The target is a nuclear transport factor 2 family protein from Rhodanobacteraceae. The site is a mostly helical surface, where small nonpolar side chains lie among charged and polar ones, and the binder is a 67-residue minibinder with three helices. All the structures and changes in binding described here are computational predictions, with no measurement to confirm them.

Target sequence: MMALTVATWHEIVRTRDARRLVDLLAEDVVFHSPVVHTPQRGKAITTQYLAAALHVLGNDTFRYLREICGDRDAVLEFQLELDGIEVNGVDMMRWDGEGRITEFKVMLRPLKAVNLVHAKMGEMLQASRHVAGTPEAEAAYRSTASDGKGQPA

Starting binder: SEEEREKERKDKLEKFNIALIEIAPYFQKYKKGEVDEDELKALIAEKASEYFTKEEFFELYEEVKNQ

In silico complex, binder last:
């Protein structure tokens, strides 16, 4: 029987809808990237990394190969092709008694894939930080806020 | 409770940051001249509406801007 945590993660990956990460991750979750030595602590930064990863790695070639699930942890091996390079890796997770992820670790192979994913992740995260701080983005945000009535439930 | 309201606020802020990540590729295209300002505004408005009411969006923007 697949734990609810793992099932929720699969749904997030299938839909690429990162909004559910907010409820899936523990407040003190720790993220271990395949590249950066220092673990990233906290739900906010982990959500940003995982949201970016969903878009960088999300394409029609992505699939999970094998899954090993314990009572409170899982290892999910995946594979995809990105820019002609084969990417093979594992998503490793642990969760607490309420099913919230407390640790998420990603490992990748081969070196070419590590470098490619590193570059694409860096580009996306840098771009997202610039969006909030520019006059053009501010104008767009203010227009959206003033026009929100046009989006009925 | 106060704890529930604070959690809801933090959760909304986290979703706002997700929206920024999803908007980032469009902003990169705008900076390169591949989409114009009106197209960028429409794309941002569409993405924001998937996540937030008008009032929520404005509150979250102000909070992120002040960080």
């Amino acid at each position: 029987m697949m734990a609810l945590t793992v099932a929720t993660w699969h749904e997030i990956v299938r839909t690429r809808d990162a909004r559910r990460l907010v409820d899936l991750l523990a407040e003190d979750v720790v993220f271990h990237s395949p590249v950066v030595h220092t673990p990233q602590r906290g739900k906010a930064i982990t959500t940003q990394y995982l949201a970016a990863a969903l878009h960088v790695l999300g394409n029609d070639t992505f699939r999970y190969l094998r899954e090993i699930c314990g009572d409170r942890d899982a290892v999910l091996e995946f594979q995809l092709e990105l820019d002609g390079i084969e990417v093979n890796g594992v998503d490793m997770m642990r969760w607490d008694g309420e099913g919230r992820i407390t640790e998420f670790k990603v490992m990748l192979r081969p070196l070419k894939a590590v470098n490619l994913v590193h570059a694409k992740m860096g580009e996306m995260l840098q771009a997202s930080r610039h969006v909030a701080g520019t006059p053009e983005a501010e104008a767009a945000y203010r227009s959206t806020a003033s026009d929100g009535k046009g989006q009925p439930a | 409770s106060e704890e529930e309201r604070e959690k809801e606020r933090k959760d909304k802020l986290e979703k706002f940051n997700i929206a920024l990540i999803e908007i980032a590729p469009y902003f990169q295209k705008y900076k390169k001249g591949e989409v114009d300002e009106d197209e960028l505004k429409a794309l941002i408005a569409e993405k924001a509406s998937e996540y937030f009411t008008k009032e929520e969006f404005f509150e979250l923007y102000e909070e992120v801007k002040n960080q």

In the starting model, the binder's first helix runs from target V22 and K43, past Q48 and A51, to M124 and V131. Its second and third helices meet the target around E138, A140 and Y141, and the second also reaches R19. Each mutant is built from the running best and compared with it. Replacements always refer to the binder.

What happens when I18E and Y61K go in together? The mutant ranks worse, and the starting design remains the running best. Binder I18 had rested against target A18, T47 and A51, and binder Y61 against target E138 and Y141. Putting a charge in a largely nonpolar spot is usually costly, and lysine lacks tyrosine's broad ring. Either could matter, but the mutant has no reliable modelled pose in which to check.

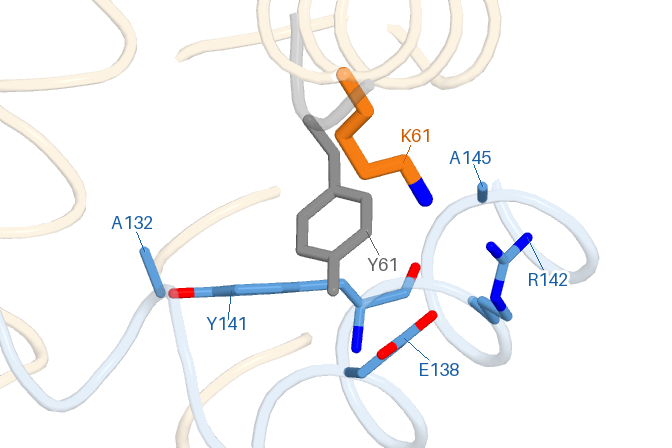
Y61K, laid onto the earlier design's pose near target E138, Y141 and R142, with the old side chain in gray, the new one in orange and target residues in blue. These views use one predicted model apiece and draw its polar contacts as dashes; the discussion ignores those that don't recur across predictions.

How does the design respond to two new aromatics, D11Y and I23F? It ranks about the same, so neither is kept. Binder D11 had formed a salt bridge with target K43 while sitting near the like charges of D23 and E27. Tyrosine gives up that bridge, stays against V22 and hydrogen bonds to D23. At binder position 23, the contact shifts from target V131 to Y141. These exchanges may simply cancel.

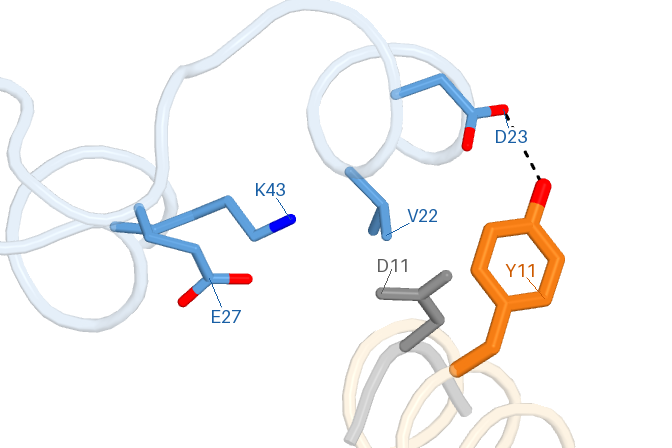
D11Y beside target V22, D23, E27 and K43.

What does K15L do on its own? The ranking is essentially unchanged, and the replacement is set aside. The binder's lysine touched target V22, and leucine touches both V22 and R19, whose long side chain offers some nonpolar surface. Elsewhere, binder L20 gains target S128, but binder I18 loses target A51 and binder E50 loses a backbone hydrogen bond with R19, perhaps offsetting the gain.

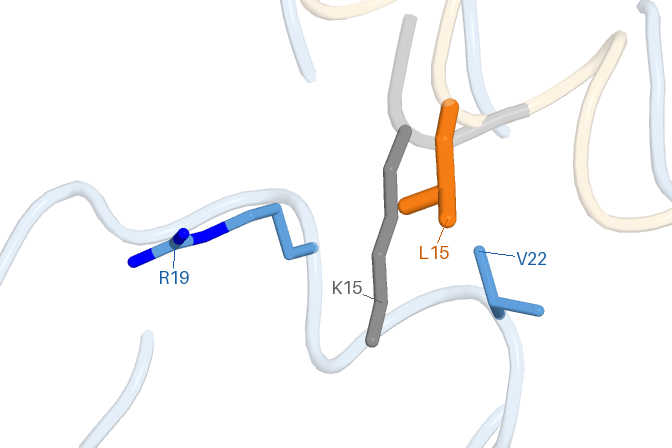
K15L with target R19 and V22.

What about arginines on the third helix, Y61R and K65R? This mutant ranks level with the starting design and is not adopted. Binder R61 forms a salt bridge with target E138 but lacks the tyrosine's contact with Y141. Meanwhile, the bridge that binder K65 made to E138 disappears, as R65 finds no lasting partner. In effect, the charge pair has only moved.

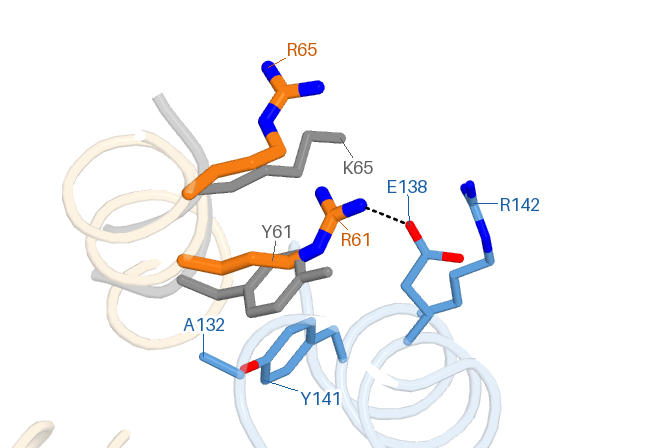
Y61R and K65R near target E138, Y141 and R142.

How does E14Y fare? It is computed to be favorable, and this mutant becomes the running best. The binder's glutamate had a salt bridge with target K43, but it also lay near the negative charge of target E27. Tyrosine keeps contact with K43 and A44, extends to V22 and E27, and hydrogen bonds to E27.

A neutral ring with a hydroxyl seems well suited to this mixed patch, covering nonpolar surface while turning a likely repulsion into a hydrogen bond. The predicted gain comes even though binder positions 11 and 14 both lose their salt bridges to K43.

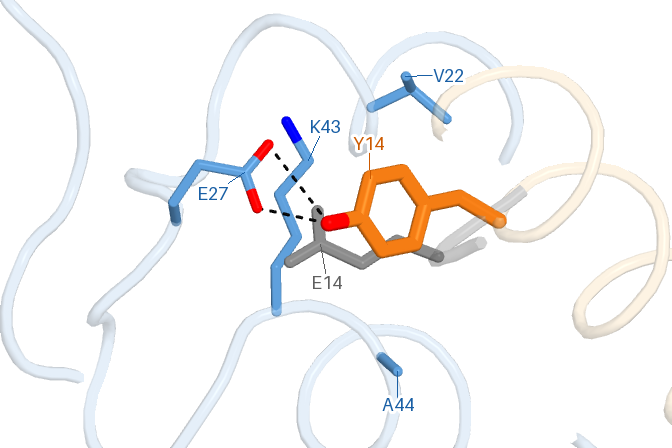
E14Y among target V22, E27, K43 and A44.

Do the conservative replacements K12R and E59D make a difference? The pair ranks worse and is dropped. Neither position has a persistent target contact before or after, though binder Y14 loses some contact with target E27 and binder N17 leaves target Q48. Aspartate is a poorer helix former than glutamate, which could contribute, but the contacts offer no direct explanation.

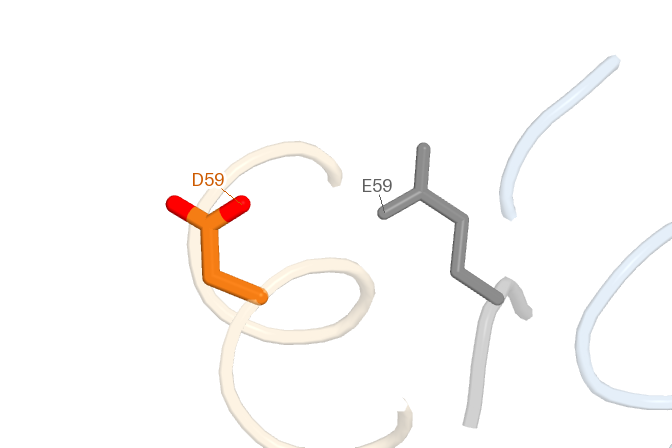
E59D, with the old binder laid onto the new pose and no target residue close enough to draw.

What comes of pairing D11Y with K54F? The result ranks far worse, leaving the E14Y design as the running best. Binder D11 had been against target V22 and near D23, while binder K54 only grazed target P152. The mutant cannot be placed on the target with confidence. D11Y was tolerated earlier, but with a different partner and before Y14 arrived nearby, so the cost cannot be assigned to K54F alone.

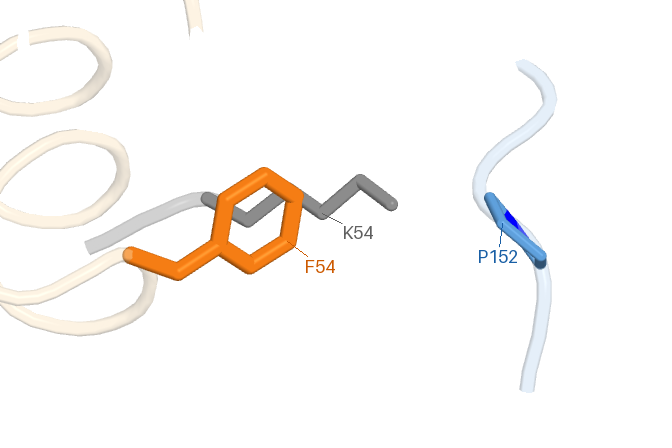
K54F near target P152.

And two leucines on the first helix, K15L and N17L? This mutant ranks better, and both are carried forward. Binder L15 again spans target R19 and V22. Where binder N17 had reached only target Q48, leucine meets A44 as well. It plausibly covers that small nonpolar side chain better than asparagine, and it is more comfortable in a helix. K15L alone made little difference earlier, which hints at position 17, although that test lacked Y14.

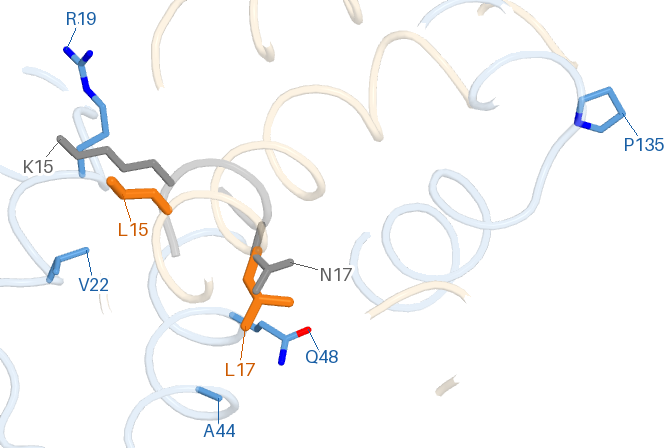
N17L and K15L with target R19, V22, A44 and Q48.

What is the effect of P25Q, within the first helix? The ranking hardly moves, and proline stays. Binder P25 lies against target M124. Glutamine preserves that contact and reaches target H55, making a hydrogen bond. Such a bond may be worth little when both partners could bond to water instead.

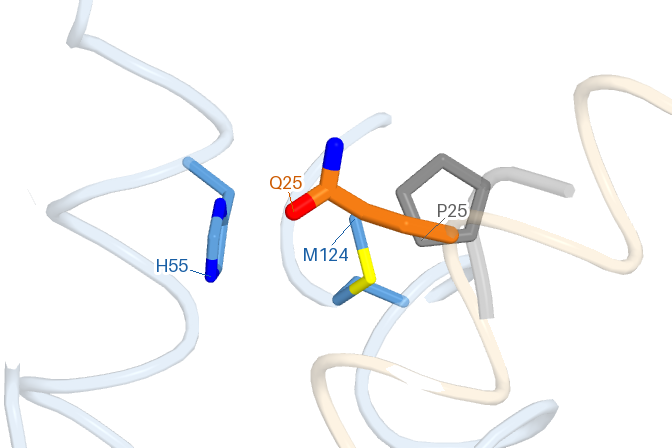
P25Q beside target H55 and M124.

Does the picture change when E37K accompanies P25Q? The mutant again ranks about even with the running best, and is passed over. Binder Q25 touches target H55 and M124, this time without the hydrogen bond. Binder E37 had just brushed target E136, and lysine makes fuller contact with it. Opposite charges should suit each other, but no salt bridge appears.

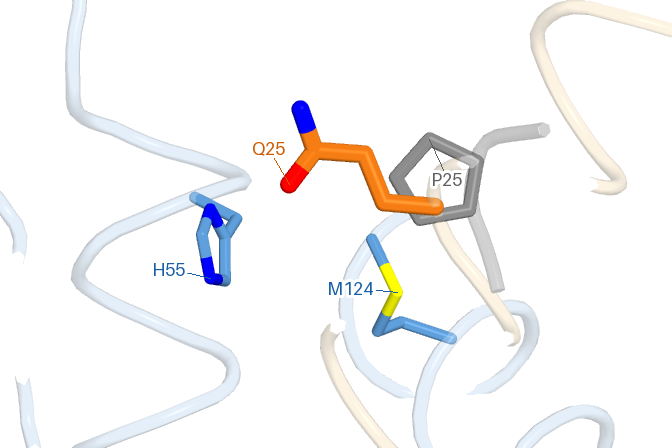
P25Q with target H55 and M124.

What if E37K is combined with L17F instead? The combination is computed to be favorable and takes over as the running best. Binder F17 meets the same target residues as leucine did, A44 and Q48, and binder K37 only skims target E136, as glutamate did. The contacts therefore do not account for the gain. The broader ring may cover its patch more fully, but neither replacement is tested alone.

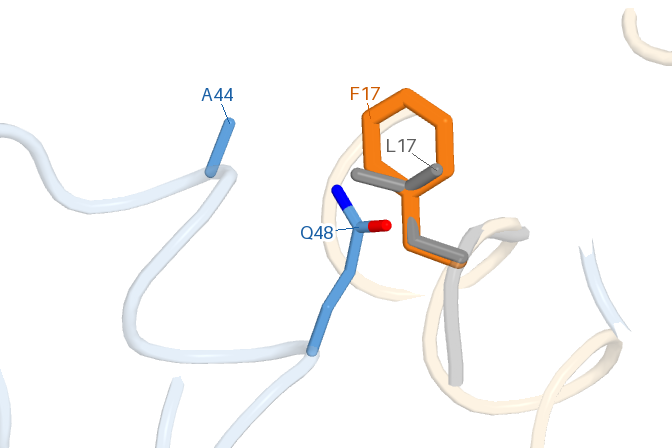
L17F against target A44 and Q48.

How does the smaller side chain of F17V do? It ranks worse, so phenylalanine is retained. Valine still touches target Q48 but no longer reaches A44, and new contacts from binder I21 to target Q48 and binder A48 to target Y141 do not make up the difference. Position 17 appears to need enough reach for both A44 and Q48, which leucine and phenylalanine have and asparagine and valine lack. Valine's weaker preference for helices may add to the cost.

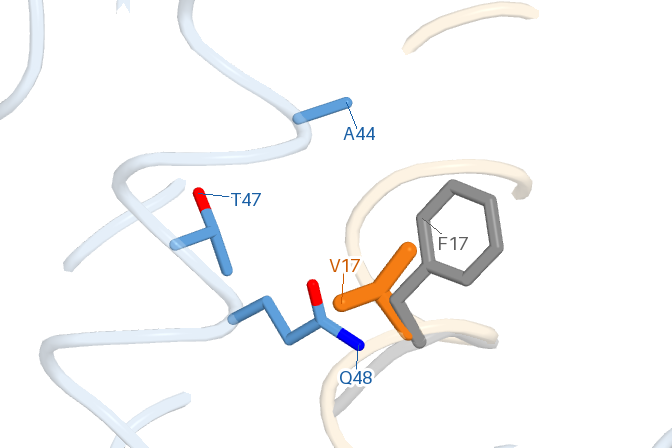
F17V near target A44, T47 and Q48.

What follows from Y26F and K29A? The predicted effect is close to neutral, and the running best stands. One replacement removes a hydroxyl and the other a charged side chain, at binder positions that stay clear of the target in both models. Binder L20 loses its contact with target A132, at no evident cost.

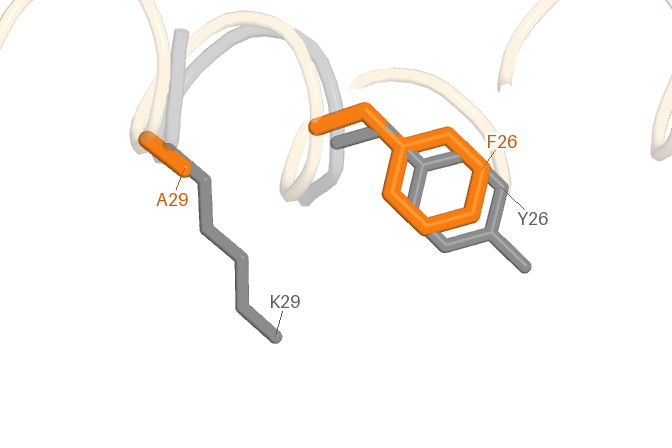
Y26F and K29A, with no target residue near enough to be drawn.

Where does P25Q with K41L land? It ranks far worse and is discarded. Binder Q25 again hydrogen bonds to target H55. Binder K41 had lain across target A139 and A140, and leucine keeps both while adding E136. Since P25Q was neutral twice before, suspicion falls on K41L. Lysine can lay its hydrocarbon stem on alanines while keeping a positive charge near an acidic stretch, whereas leucine brings a greasy group up to a glutamate. That remains an inference.

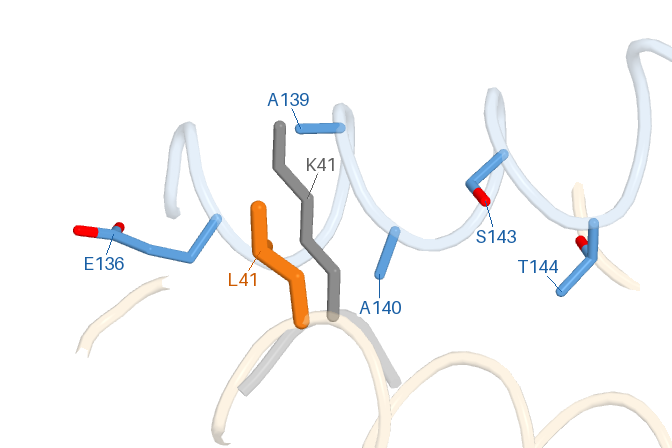
K41L beside target E136, A139 and A140.

How does K41L behave alongside Y61L? This pair is computed to be unfavorable and is not kept. Binder L41 again contacts target E136, A139 and A140. In the running best, binder Y61 touches target A132, A137, E138 and Y141 and hydrogen bonds to the backbone of T134. Leucine retains only A132 and E138. Either replacement could be responsible, though both mutants containing K41L have lost ground.

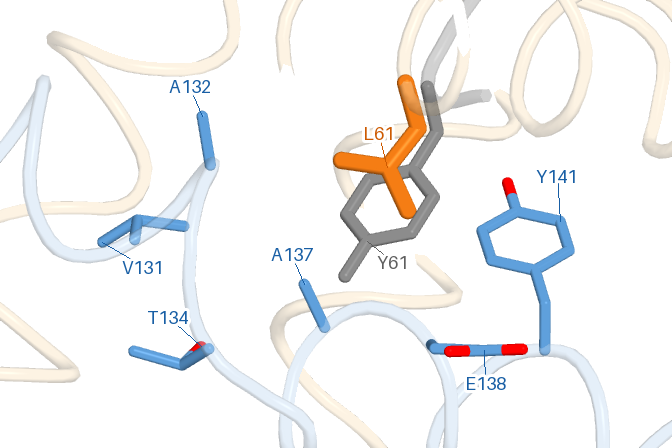
Y61L among target A132, T134, A137, E138 and Y141.

What does Y61L do when its partner is F17L? The two designs rank much alike, so the running best keeps its aromatics. Binder L17 still spans target A44 and Q48. Binder L61 holds target A132, A137 and E138, while giving up Y141 and the hydrogen bond to T134. Neither ring seems indispensable, which points further toward K41L in the previous mutant and cautions against crediting F17 alone for the earlier gain.

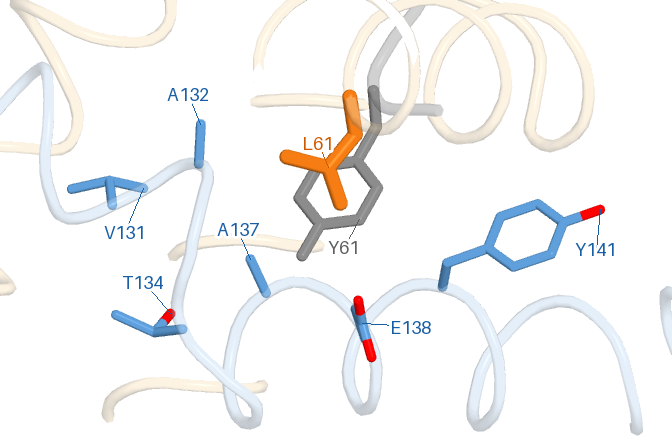
Y61L near target A132, T134, A137, E138 and Y141.

What happens with the smaller side chains of L15A and Y51L? The mutant ranks far worse and is set aside. Binder L15 had covered target R19 and V22, and alanine reaches neither. Binder Y51 had leaned on R19, and leucine makes only glancing contact. R19 picks up binder I18 and a salt bridge with binder E50, but these do not compensate. Uncovering this patch is a likely cause, though the shares of the two replacements cannot be separated.

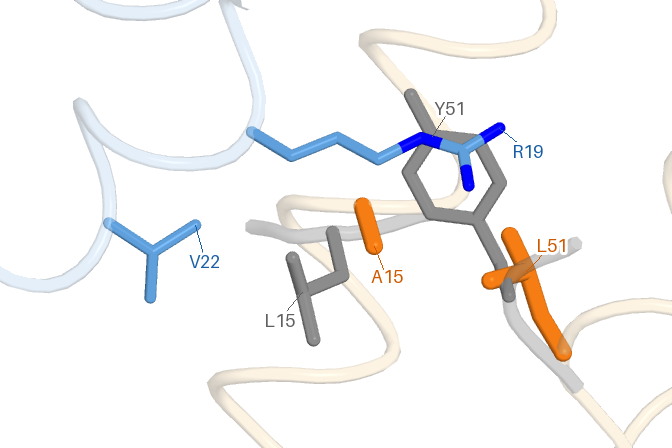
L15A and Y51L with target R19 and V22.

The best design overall carries E14Y, K15L, N17F and E37K. It ranks far better than the start, and its interface is predicted with confidence.

Final binder: SEEEREKERKDKLYLFFIALIEIAPYFQKYKKGEVDKDELKALIAEKASEYFTKEEFFELYEEVKNQ

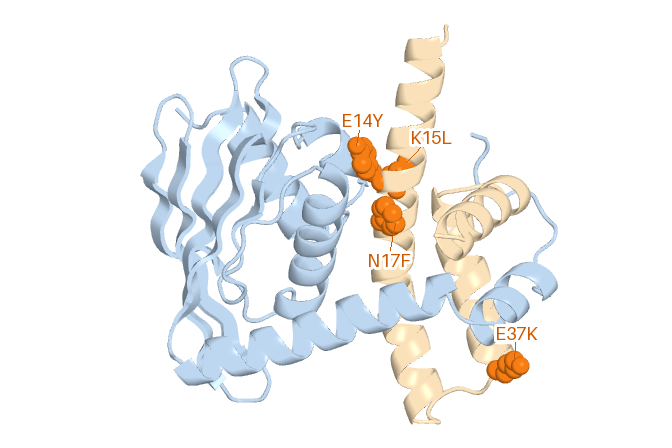
The whole final complex, with the target in pale blue, the binder in pale orange and side chains that differ from the start as orange spheres.

For this target, the predictions favor broad, uncharged side chains along the binder's first helix. The clearest cases are tyrosine at position 14, covering target V22, K43 and A44 while hydrogen bonding to E27, and phenylalanine or leucine at 17, spanning A44 and Q48. Paired replacements suggest keeping substantial side chains at binder 15 and 51, around target R19. Binder I18, L20, I21 and A24 supply further nonpolar contact in the model, though only I18 was varied, and never alone.

On the other helices, the predictions favor keeping binder K41 over target A139 and A140. Tyrosine at binder 61 makes wide contact around target E138 and Y141, but leucine and arginine were each tolerated in one combination. The changes to avoid are valine at 17, probably leucine at 41, shrinking 15 and 51 together, and the pairs I18E with Y61K, D11Y with K54F, and K12R with E59D. An extra hydrogen bond or salt bridge does not reliably improve predicted binding here, and the gains come with fuller cover of the target's surface from R19 to Q48.